The binder, an antibody Fv, covered a stretch of β-strands and neighbouring loops on a DUF1905 domain-containing protein from Alphaproteobacteria. This surface combined a patch of aromatic side chains, a protruding tryptophan and several charged residues around the edge. All structures and binding effects described here were computational predictions, not measurements.

Target: MSYSFTGRLWRWQGEAPASWIFVTLPGDIAFEIKCQVADRRAWGSVAVEARIGATAWHTSLFPEKAAGSYLLPIKASVRKTENLGDGDEATIELTVKG

Starting design: VH: QVQLQESGPGLVKPSETLSLTCTVSGGSDDEDRGVLGWIRQPPGKGLEWIGSIYFVFTPYYNPSLKSRVTISVDTSKNQFSLKMNSMTAADTAVYYCARAEDEFDDDDDDDDYEPKAYWGQGTLVTVSS VL: QSALTQPPSVSGAPGQRVAISCTGSSALFINGEGVHWYQQLPRTAPKLLIYGNNIRASGVPDRFSGSQSGTSASLVITGLQPEDEADYFCQSLDLSEMRLVFGTGTKVTVL

Structure prediction before any mutation:
């Protein structure tokens, strides 16, 4: 099952000094994914293939209680290839198997 | 090939702080770590979840332990840690670190994902005066 | 208190069938991610056996099966073998609270 949305990249401002960048899924997309994955979760996380432009990679969606959604980490290699940074928007395609 | 190894002291005095480290090896890369957790098992008893950390930043804790537990990650060393304050004899247990993730199953043509759970071998922590 | 209750022990002769129940609150069965089962051999770490109520992990023999109904889950071992002697734990995740819950554990003895 595949999903497409536009999301804004944002930088994690927590305690870690490393530059972690995420996209927060729109609530309706997150709800649809939650319903579709049924019992294939790993302690609530969801394995996906993500794609921005021509660049695809495997990662996980991580549940975020405060946002009521999932966070999608955007790998540094993907950001370099697609010339993306904090504050940029990207069209993201997610494929959830299952 | 994911492997986890607990390290830390096997003996802790009452009222002191337990500090354990889990080293993760054989994983894919640092930006995709899954869900990391600490679980303990008192001798002859069941498993008790202590807490989990999602990716590197979002910790969730067992409400009964939350006031004295901290889980943190050091991404530069592929390690995550447990600190537990105010230890008592009731905290004597084998402490496990664990990682939950989906693993790509490519032994068939439909590219299925399957949840995996990897556990360390456990380390006995005894709280004794 | 404990949220997932299992019988402390069950036993059977080789070739027999044993069943392990796991009962708890409705939140852990209706609003959770499904019940997982772990096998723990003596002095070893737990190993994932069944996930999502009834799906066997890779490499797990088909004599292991799981089911869930209402606020109860069950692990069934048919054709009991000596190597099945272990502790078995159910586990659920309350997704609304992000809280993992393990069952009280059941020791399986092969007579």
């Amino acid at each position: 099952m595949s999903y497409s949305f536009t999301g804004r990249l944002w930088r994690w401002q927590g305690e870690a000094p490393a530059s972690w960048i995420f996209v927060t899924l729109p609530g309706d997309i997150a709800f649809e994914i939650k319903c579709q994955v049924a019992d294939r979760r790993a302690w609530g996380s969801v394995a996906v293939e993500a794609r921005i432009g021509a660049t695809a990679w495997h990662t996980s969606l991580f549940p975020e209680k405060a946002a009521g959604s999932y966070l999608l980490p955007i790998k540094a290699s993907v950001r370099k290839t697609e010339n993306l940074g904090d504050g940029d928007e990207a069209t993201i395609e997610l494929t959830v198997k299952g | 090939q994911v492997q986890l190894q607990e390290s830390g002291p096997g003996l802790v005095k009452p009222s002191e702080t337990l500090s354990l480290t889990c080293t993760v090896s054989g994983g894919s890369d640092d930006e995709d770590r899954g869900v990391l957790g600490w679980i303990r098992q008192p001798p002859g008893k069941g498993l008790e979840w202590i807490g989990s950390i999602y990716f590197v930043f979002t910790p969730y804790y067992n409400p009964s332990l939350k006031s004295r537990v901290t889980i943190s990650v050091d991404t530069s060393k592929n390690q995550f840690s447990l600190k537990m304050n105010s230890m008592t004899a009731a905290d004597t247990a084998v402490y496990y670190c664990a990682r939950a993730e989906d693993e790509f199953d490519d032994d068939d043509d439909d590219d299925d994902y399957e949840p995996k759970a990897y556990w360390g071998q456990g380390t006995l922590v005894t709280v004794s005066s | 208190q404990s949220a997932l209750t299992q019988p402390p022990s069950v036993s059977g002769a080789p070739g027999q069938r044993v069943a392990i129940s796991c009962t708890g609150s409705s939140a852990l069965f209706i609003n959770g991610e499904g019940v997982h089962w772990y096998q723990q051999l003596p002095r070893t770490a737990p190993k994932l056996l069944i996930y999502g109520n009834n799906i066997r992990a890779s490499g797990v023999p088909d004599r292991f099966s799981g089911s869930q109904s209402g606020t109860s889950a069950s692990l069934v071992i048919t054709g009991l073998q000596p190597e099945d002697e272990a502790d078995y734990f159910c586990q659920s995740l309350d997704l609304s609270e992000m809280r993992l819950v393990f069952g009280t554990g059941t020791k399986v003895t092969v007579l």

Binder residues carry the prefix H: (heavy chain) or L: (light chain), and target residues have none. Numbering runs sequentially along each chain instead of following an antibody scheme. Each design was compared with the parent sequence, the best found up to that point.

## Design 1

The substitutions were L:E33S + L:G52T + L:L100P. In the starting design, L:E33 (CDR-L1) lay against R41, L:G52 (CDR-L2) grazed D39, and L:L100 (CDR-L3) packed on W43.

Predicted affinity was lower, and the parent sequence was kept. The serine hydrogen-bonded to the backbone of A38 and R41, the threonine met R40, and the proline still touched W43. However, H:Y54 lost its packing on W43, so poorer enclosure of that tryptophan may have outweighed the new bonds.

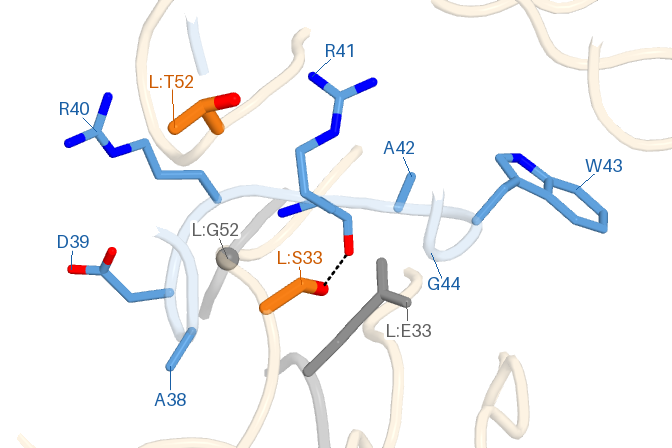
L:E33S and L:G52T beside target residues A38 to G44, with old side chains in gray, new ones in orange and target residues in blue. Here and below, any dashes link polar atoms that lie close in one sampled model; a bond that most other predictions lack is treated as absent in the text.

## Design 2

In H:F55Y + H:Y60R + L:Y51F, two CDR-H2 residues and one framework residue changed. H:F55 had packed against W20, F22, F62 and P73, H:Y60 had contacted K65 and bonded to its backbone, and L:Y51 had brushed D39.

The modelled interface deteriorated sharply, and no reliable binding mode emerged. A hydroxyl in a hydrophobic patch or an arginine beside a lysine could each be costly, but neither explanation could be checked.

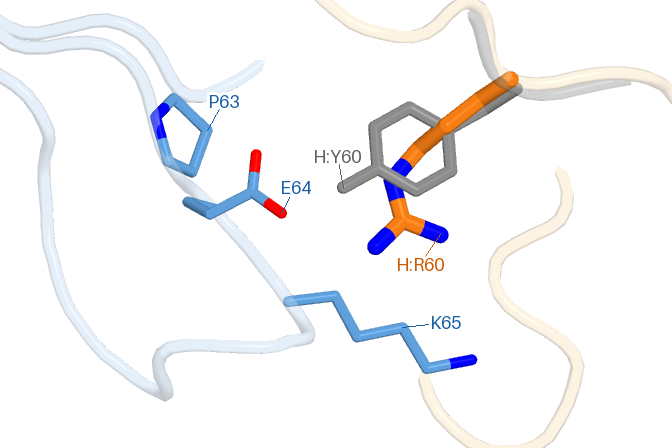
H:Y60R near P63, E64 and K65, overlaid on the parent's pose.

## Design 3

H:G34L + L:Y51D replaced two residues at the margins of the contact: H:G34 (CDR-H1) near F62 and L:Y51 near D39.

Predicted affinity was much lower, and the binder could not be placed with confidence. Leucine may have crowded the loop, or the aspartate may have repelled D39.

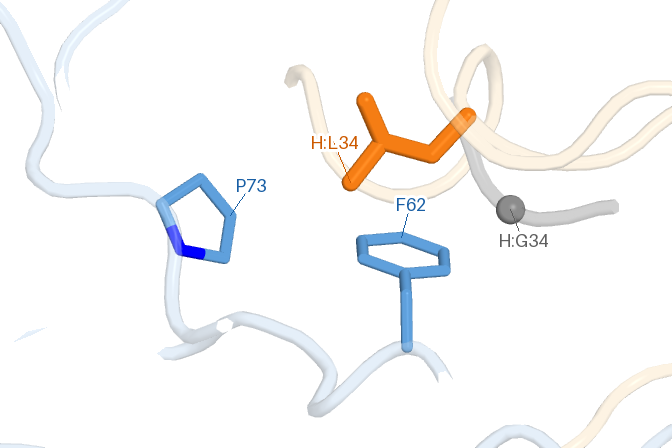
H:G34L near F62 and P73, overlaid on the parent's pose.

## Design 4

H:D30N + L:L100S altered a CDR-H1 aspartate that only skimmed W20 and the leucine lying on W43.

The modelled interface deteriorated severely, leaving the pose uncertain. Serine offers little nonpolar surface to a tryptophan, which made it the more plausible cause, though it was not tested alone.

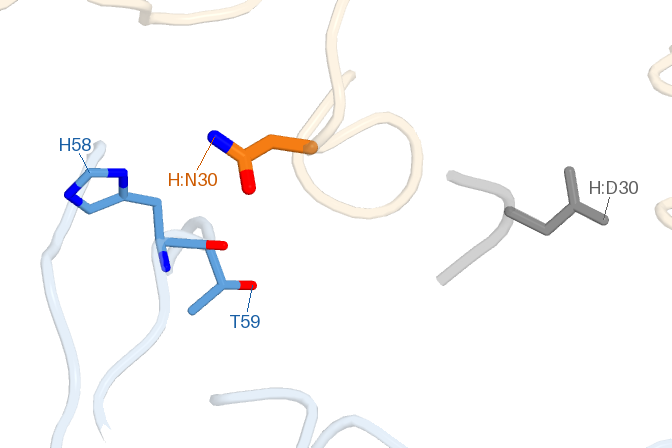
H:D30N with target residues H58 and T59, overlaid on the parent's pose.

## Design 5

H:R33P + H:F55P put prolines into CDR-H1 and CDR-H2. H:R33 had no consistent partner, whereas H:F55 touched W20, F22, F62 and P73.

Predicted affinity was much higher, and this became the parent sequence. H:P33 took over W20 and P73, while H:P55 retained F22 and F62. H:D30 also gained hydrogen bonds to A76 and S77. Proline rings pack well on aromatic faces and restrict loop motion, so the pair probably covered the patch better than one large ring had. Their separate contributions were unresolved.

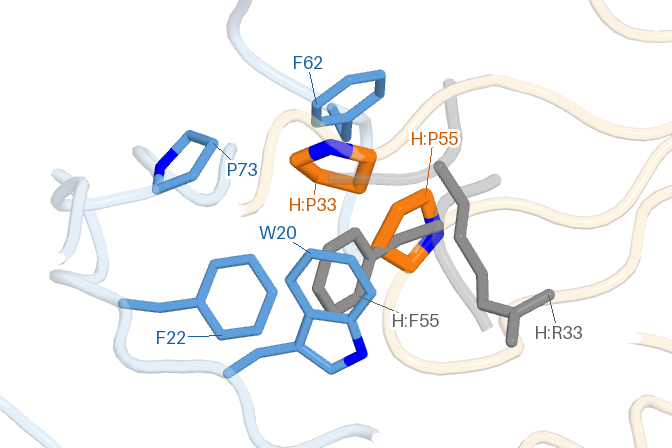
H:R33P and H:F55P against W20, F22, F62 and P73, with the earlier binder overlaid on the new pose.

## Design 6

The substitutions were H:Y54L + H:F104Y + L:L93F. H:Y54 (CDR-H2) had bonded to the W43 backbone and packed on F62 and P63. H:F104 (CDR-H3) had covered A47, H58, T59 and K97, and L:L93 (CDR-L3) had touched W43.

The modelled interface deteriorated, so none was retained. H:Y104 gained backbone hydrogen bonds to V48 and T59, and L:F93 added G44, but H:L54 kept only P63. Losing the tyrosine's ring and hydroxyl at position 54 was a likely cost.

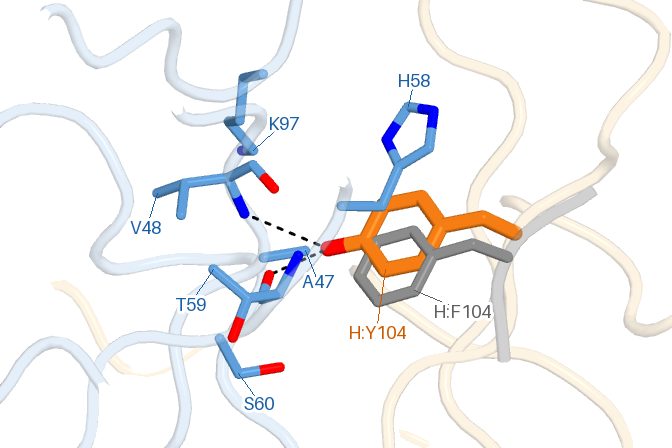
H:F104Y beside A47, V48, H58, T59 and K97.

## Design 7

H:P55F + H:F57Y enlarged two CDR-H2 residues: the proline on F22 and F62, and the phenylalanine on W12.

Predicted affinity was far lower. H:F55 recovered its original partners and H:Y57 reached W10, W12 and L71, but H:D30 lost its bonds to A76 and S77. The larger rings may have displaced neighbouring CDR-H1 despite making more contacts themselves.

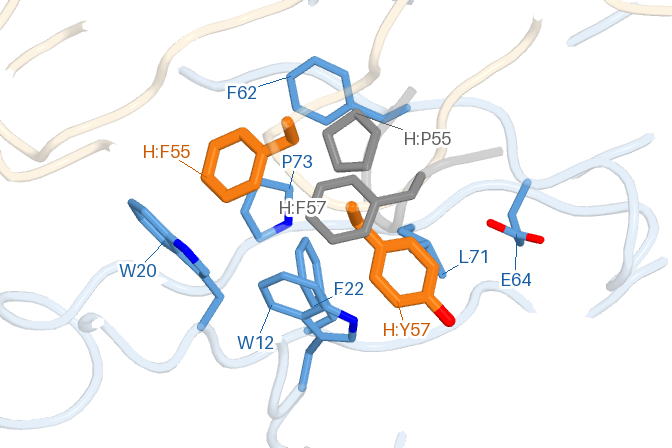
H:P55F and H:F57Y among W12, W20, F22, F62, L71 and P73.

## Design 8

H:Y60L + L:G52D changed the tyrosine resting on K65 and the glycine close to D39 and R40.

Predicted affinity was essentially unchanged, and the parent sequence stayed. L:D52 formed a salt bridge with R40, while H:L60 hardly reached K65. Gain and loss may have cancelled, or both peripheral contacts may have mattered little.

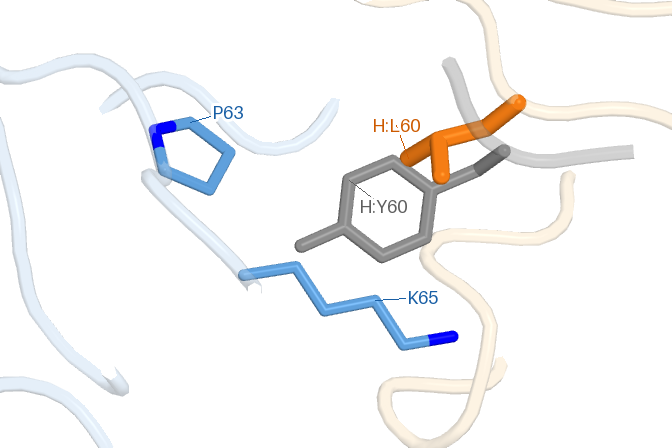
H:Y60L near P63 and K65.

## Design 9

Next came H:E31L + H:V35L + H:Y54I. In CDR-H1, H:E31 had grazed W20 and H:V35 had packed on W43 and F62. H:Y54 had supplied its hydrogen bond to the W43 backbone.

The modelled interface deteriorated markedly. H:L31 found no new partner, H:L35 added S45, and H:I54 touched F62 and P63 without the hydrogen bond. As in design 6, an aliphatic residue seemed a poor replacement for this tyrosine, although the other substitutions could have contributed.

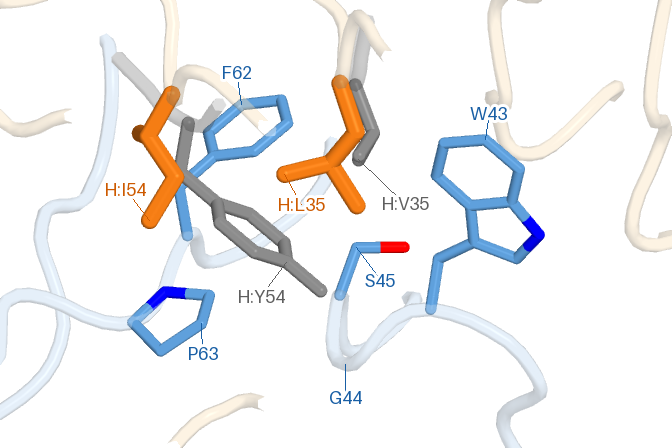
H:V35L and H:Y54I around W43, S45, F62 and P63.

## Design 10

L:G34L + L:N53D affected CDR-L1 and CDR-L2. Both original residues lightly touched D39, and the glycine also approached A38.

This design had lower predicted affinity. L:L34 packed on D39, L:D53 made no lasting contact, and L:E33 came off R41. Placing a hydrophobic group and another negative charge near an aspartate probably suited this polar loop poorly.

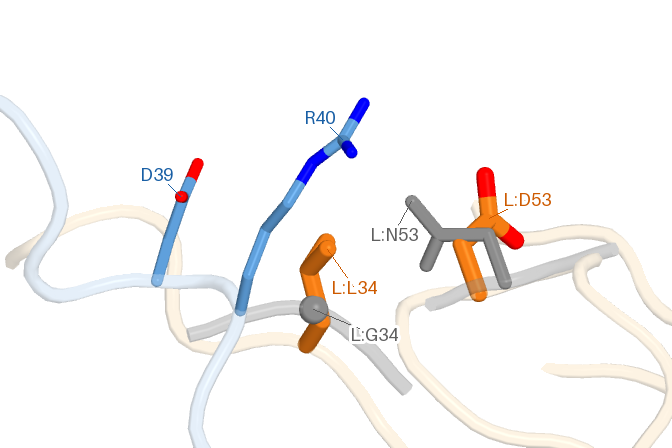
L:G34L and L:N53D near D39 and R40.

## Design 11

The substitutions were H:D30P + H:F57V + H:P59Y. H:D30 had contacted K75 and hydrogen-bonded to A76 and S77, H:F57 had packed on W12, and H:P59 had just reached K65.

The modelled interface improved, and all three were carried into the new parent sequence. Neither H:P30 nor H:Y59 held a steady contact, but H:V57 fitted against W12, F22 and L71. H:V56 moved onto W20, H:Y54 regained packing on W43, and H:D102 formed a salt bridge with R41. The smaller valine may have let CDR-H2 seat better, though changes in loop shape could also have helped. The H:D30 bonds were evidently dispensable here.

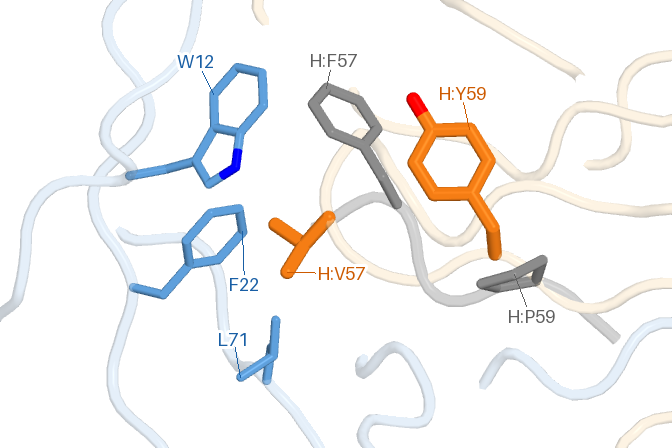
H:F57V and H:P59Y with W12, F22 and L71.

## Design 12

H:T58S + L:N54D changed a CDR-H2 threonine loosely adjoining P63, E64 and K65, and a CDR-L2 asparagine with no regular partner.

The modelled interface held about level, and neither substitution was adopted. H:S58 hydrogen-bonded to E64, while L:D54 stayed out of contact. Threonine had made an E64 bond in the starting design, so serine probably offered nothing new.

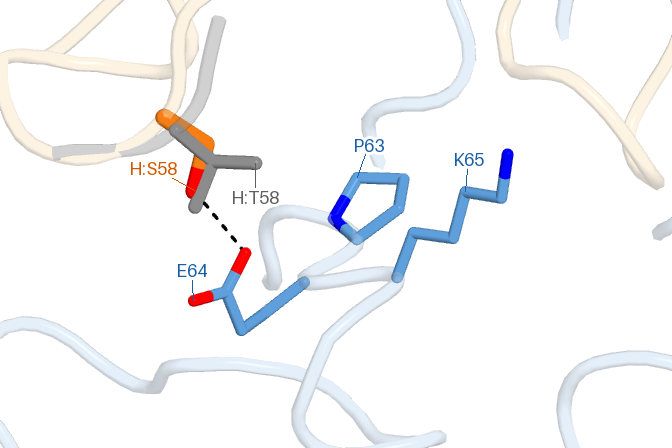
H:T58S beside P63, E64 and K65.

## Design 13

In H:E31D + H:G34A + H:D102N, the first two residues had only glancing contacts, H:E31 with W20, K75 and A76, and H:G34 with F62. H:D102 (CDR-H3) had paired with R41, packed on A47 and bonded to S60.

Predicted affinity barely moved, leaving the parent sequence in place. H:D31 and H:A34 remained marginal. H:N102 kept A47 and S60 and exchanged the salt bridge for hydrogen bonds to S45, apparently an even trade.

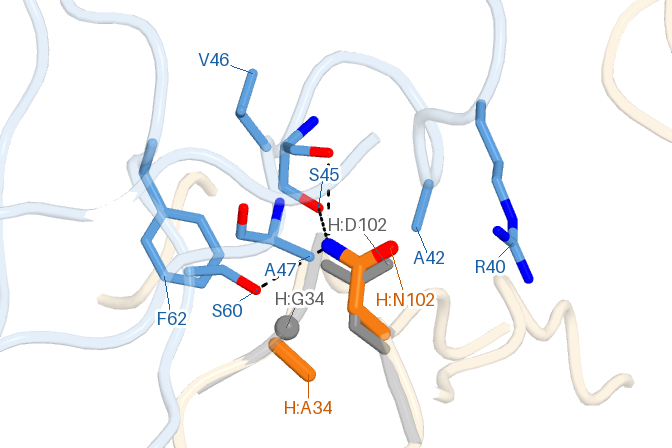
H:D102N and H:G34A with S45, A47, S60 and F62.

## Design 14

H:P55W + L:L93K + L:M98W replaced the proline on F22 and F62 and two CDR-L3 residues: L:L93 on A42 and W43, and L:M98 on P63.

A large deterioration of the modelled interface followed. H:W55 lay on S60, F62 and P73, while H:P33 lost the latter two. L:K93 bonded to the A38 and R41 backbone but left W43, which L:W98 now touched. Bulk at position 55 again seemed to displace CDR-H1, and lysine probably made a poor neighbour for W43.

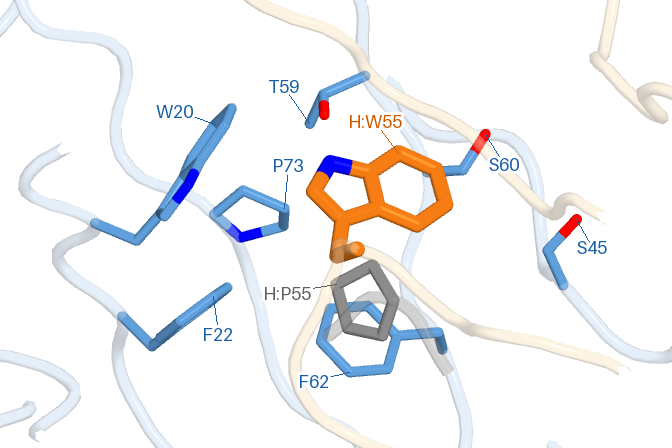
H:P55W among F22, S60, F62 and P73.

## Design 15

H:P55F + H:V56P + H:V57F rewrote the CDR-H2 tip. The original residues had together covered W12, W20, F22, F62 and L71.

Predicted affinity fell far below the parent's. H:F55 touched only W20, H:P56 met W20 and F22, and H:F57 added F62 to the valine's partners. Elsewhere, H:Y54 lost packing on W43, and H:D102 lost R41 and S60. An oversized tip may have shifted the binder as a whole.

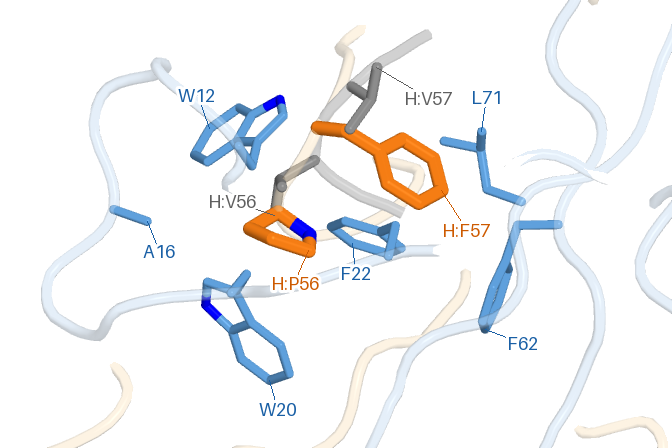
H:V56P and H:V57F against W12, W20, F22, F62 and L71.

## Design 16

The substitutions were H:S52T + H:F104M + L:L100N. H:S52 (CDR-H2) had skimmed W43, H:F104 had spanned A47, H58 and T59, and L:L100 had packed on W43.

The modelled interface deteriorated greatly. H:T52 remained marginal, H:M104 kept only H58, and L:N100 scarcely met W43. Nonpolar packing thinned at both sites, and either loss could have explained the result.

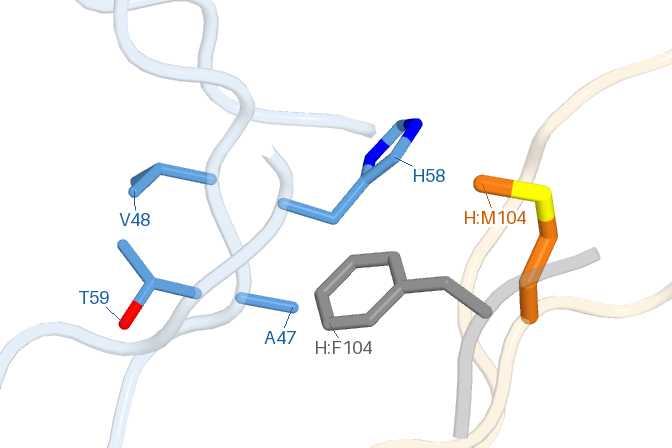
H:F104M beside A47, V48, H58 and T59.

## Design 17

H:G34A + H:P115V changed the glycine near F62 and a CDR-H3 proline that brushed R41.

There was no clear shift in predicted affinity, and the parent sequence was retained. H:A34 still only grazed F62. H:V115 packed on R41 and A42, but the H:D102 salt bridge disappeared, perhaps offsetting that gain.

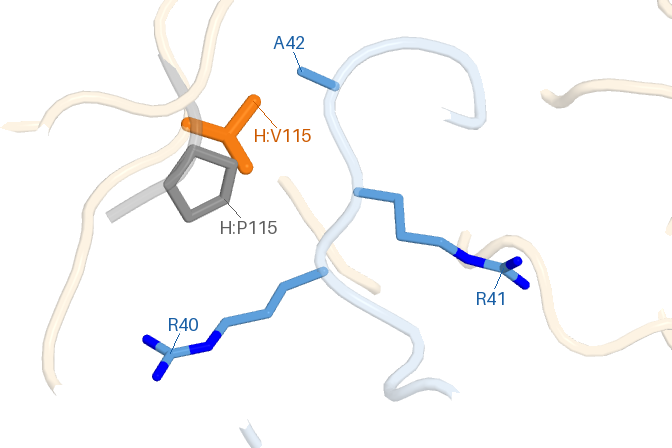
H:P115V beside R40, R41 and A42.

## Design 18

H:F104N + L:G32L replaced the ring on A47, H58 and T59, and a CDR-L1 glycine whose backbone bonded to that of D39.

Predicted affinity was much lower. H:N104 made a hydrogen bond to H58 but lost the packing, and L:L32 no longer engaged the target. Asparagine probably could not replace a broad nonpolar face, and leucine may have disfavoured the backbone shape that glycine allowed.

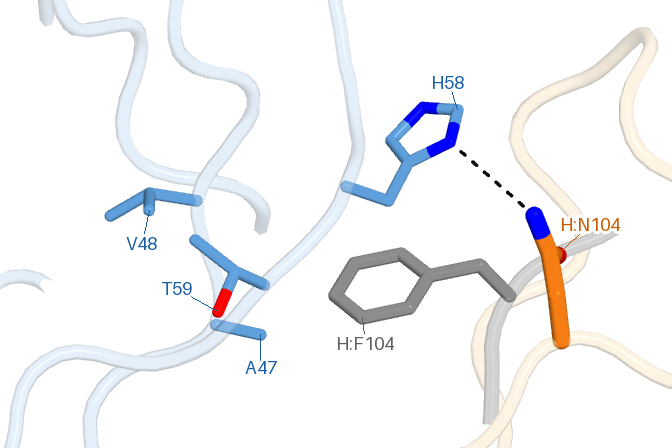
H:F104N beside A47, V48, H58 and T59.

## What the predictions favoured

Design 11 was the best overall, carrying H:D30P + H:R33P + H:F55P + H:F57V + H:P59Y. Its modelled interface was confident, and its predicted affinity was far higher than at the start.

Final design: VH: QVQLQESGPGLVKPSETLSLTCTVSGGSDPEDPGVLGWIRQPPGKGLEWIGSIYPVVTYYYNPSLKSRVTISVDTSKNQFSLKMNSMTAADTAVYYCARAEDEFDDDDDDDDYEPKAYWGQGTLVTVSS VL: QSALTQPPSVSGAPGQRVAISCTGSSALFINGEGVHWYQQLPRTAPKLLIYGNNIRASGVPDRFSGSQSGTSASLVITGLQPEDEADYFCQSLDLSEMRLVFGTGTKVTVL

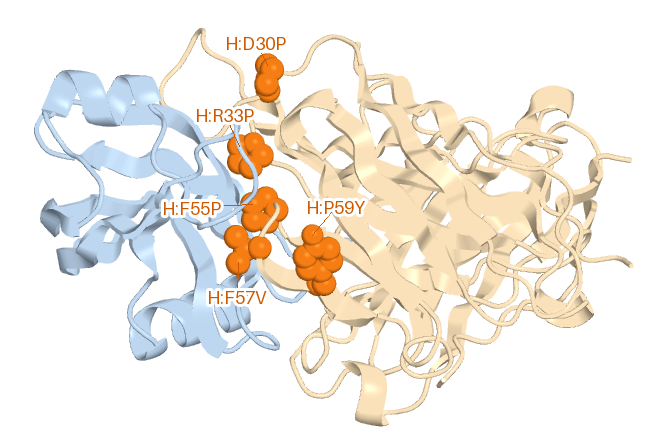
The final complex, with the target in pale blue, the binder in pale orange and side chains that differ from the start as orange spheres.

On the patch formed by W12, W20, F22, F62, L71 and P73, the predictions favoured compact nonpolar residues: prolines at H:33 and H:55, and valines at H:56 and H:57. Every design that introduced an aromatic residue at H:55 fared much worse, even when that residue gained contacts.

Around W43, they favoured tyrosine at H:54, which both packed and bonded to the backbone, and leucines at L:93 and L:100. On A47, H58 and T59, phenylalanine at H:104 was preferred over tyrosine, methionine and asparagine. These preferences were inferred from combined substitutions, so no single position was proven decisive.

Polar contacts were more interchangeable. H:58 accepted serine, H:102 accepted asparagine, and an added salt bridge to R40 came with no net predicted gain. Alanine was tolerated at H:G34, but designs putting leucine at H:G34, L:G32 or L:G34 all did worse. The predictions thus argued against crowding the aromatic patch, filling these glycine positions with bulk, or trading nonpolar packing on W43 and the strands for extra hydrogen bonds.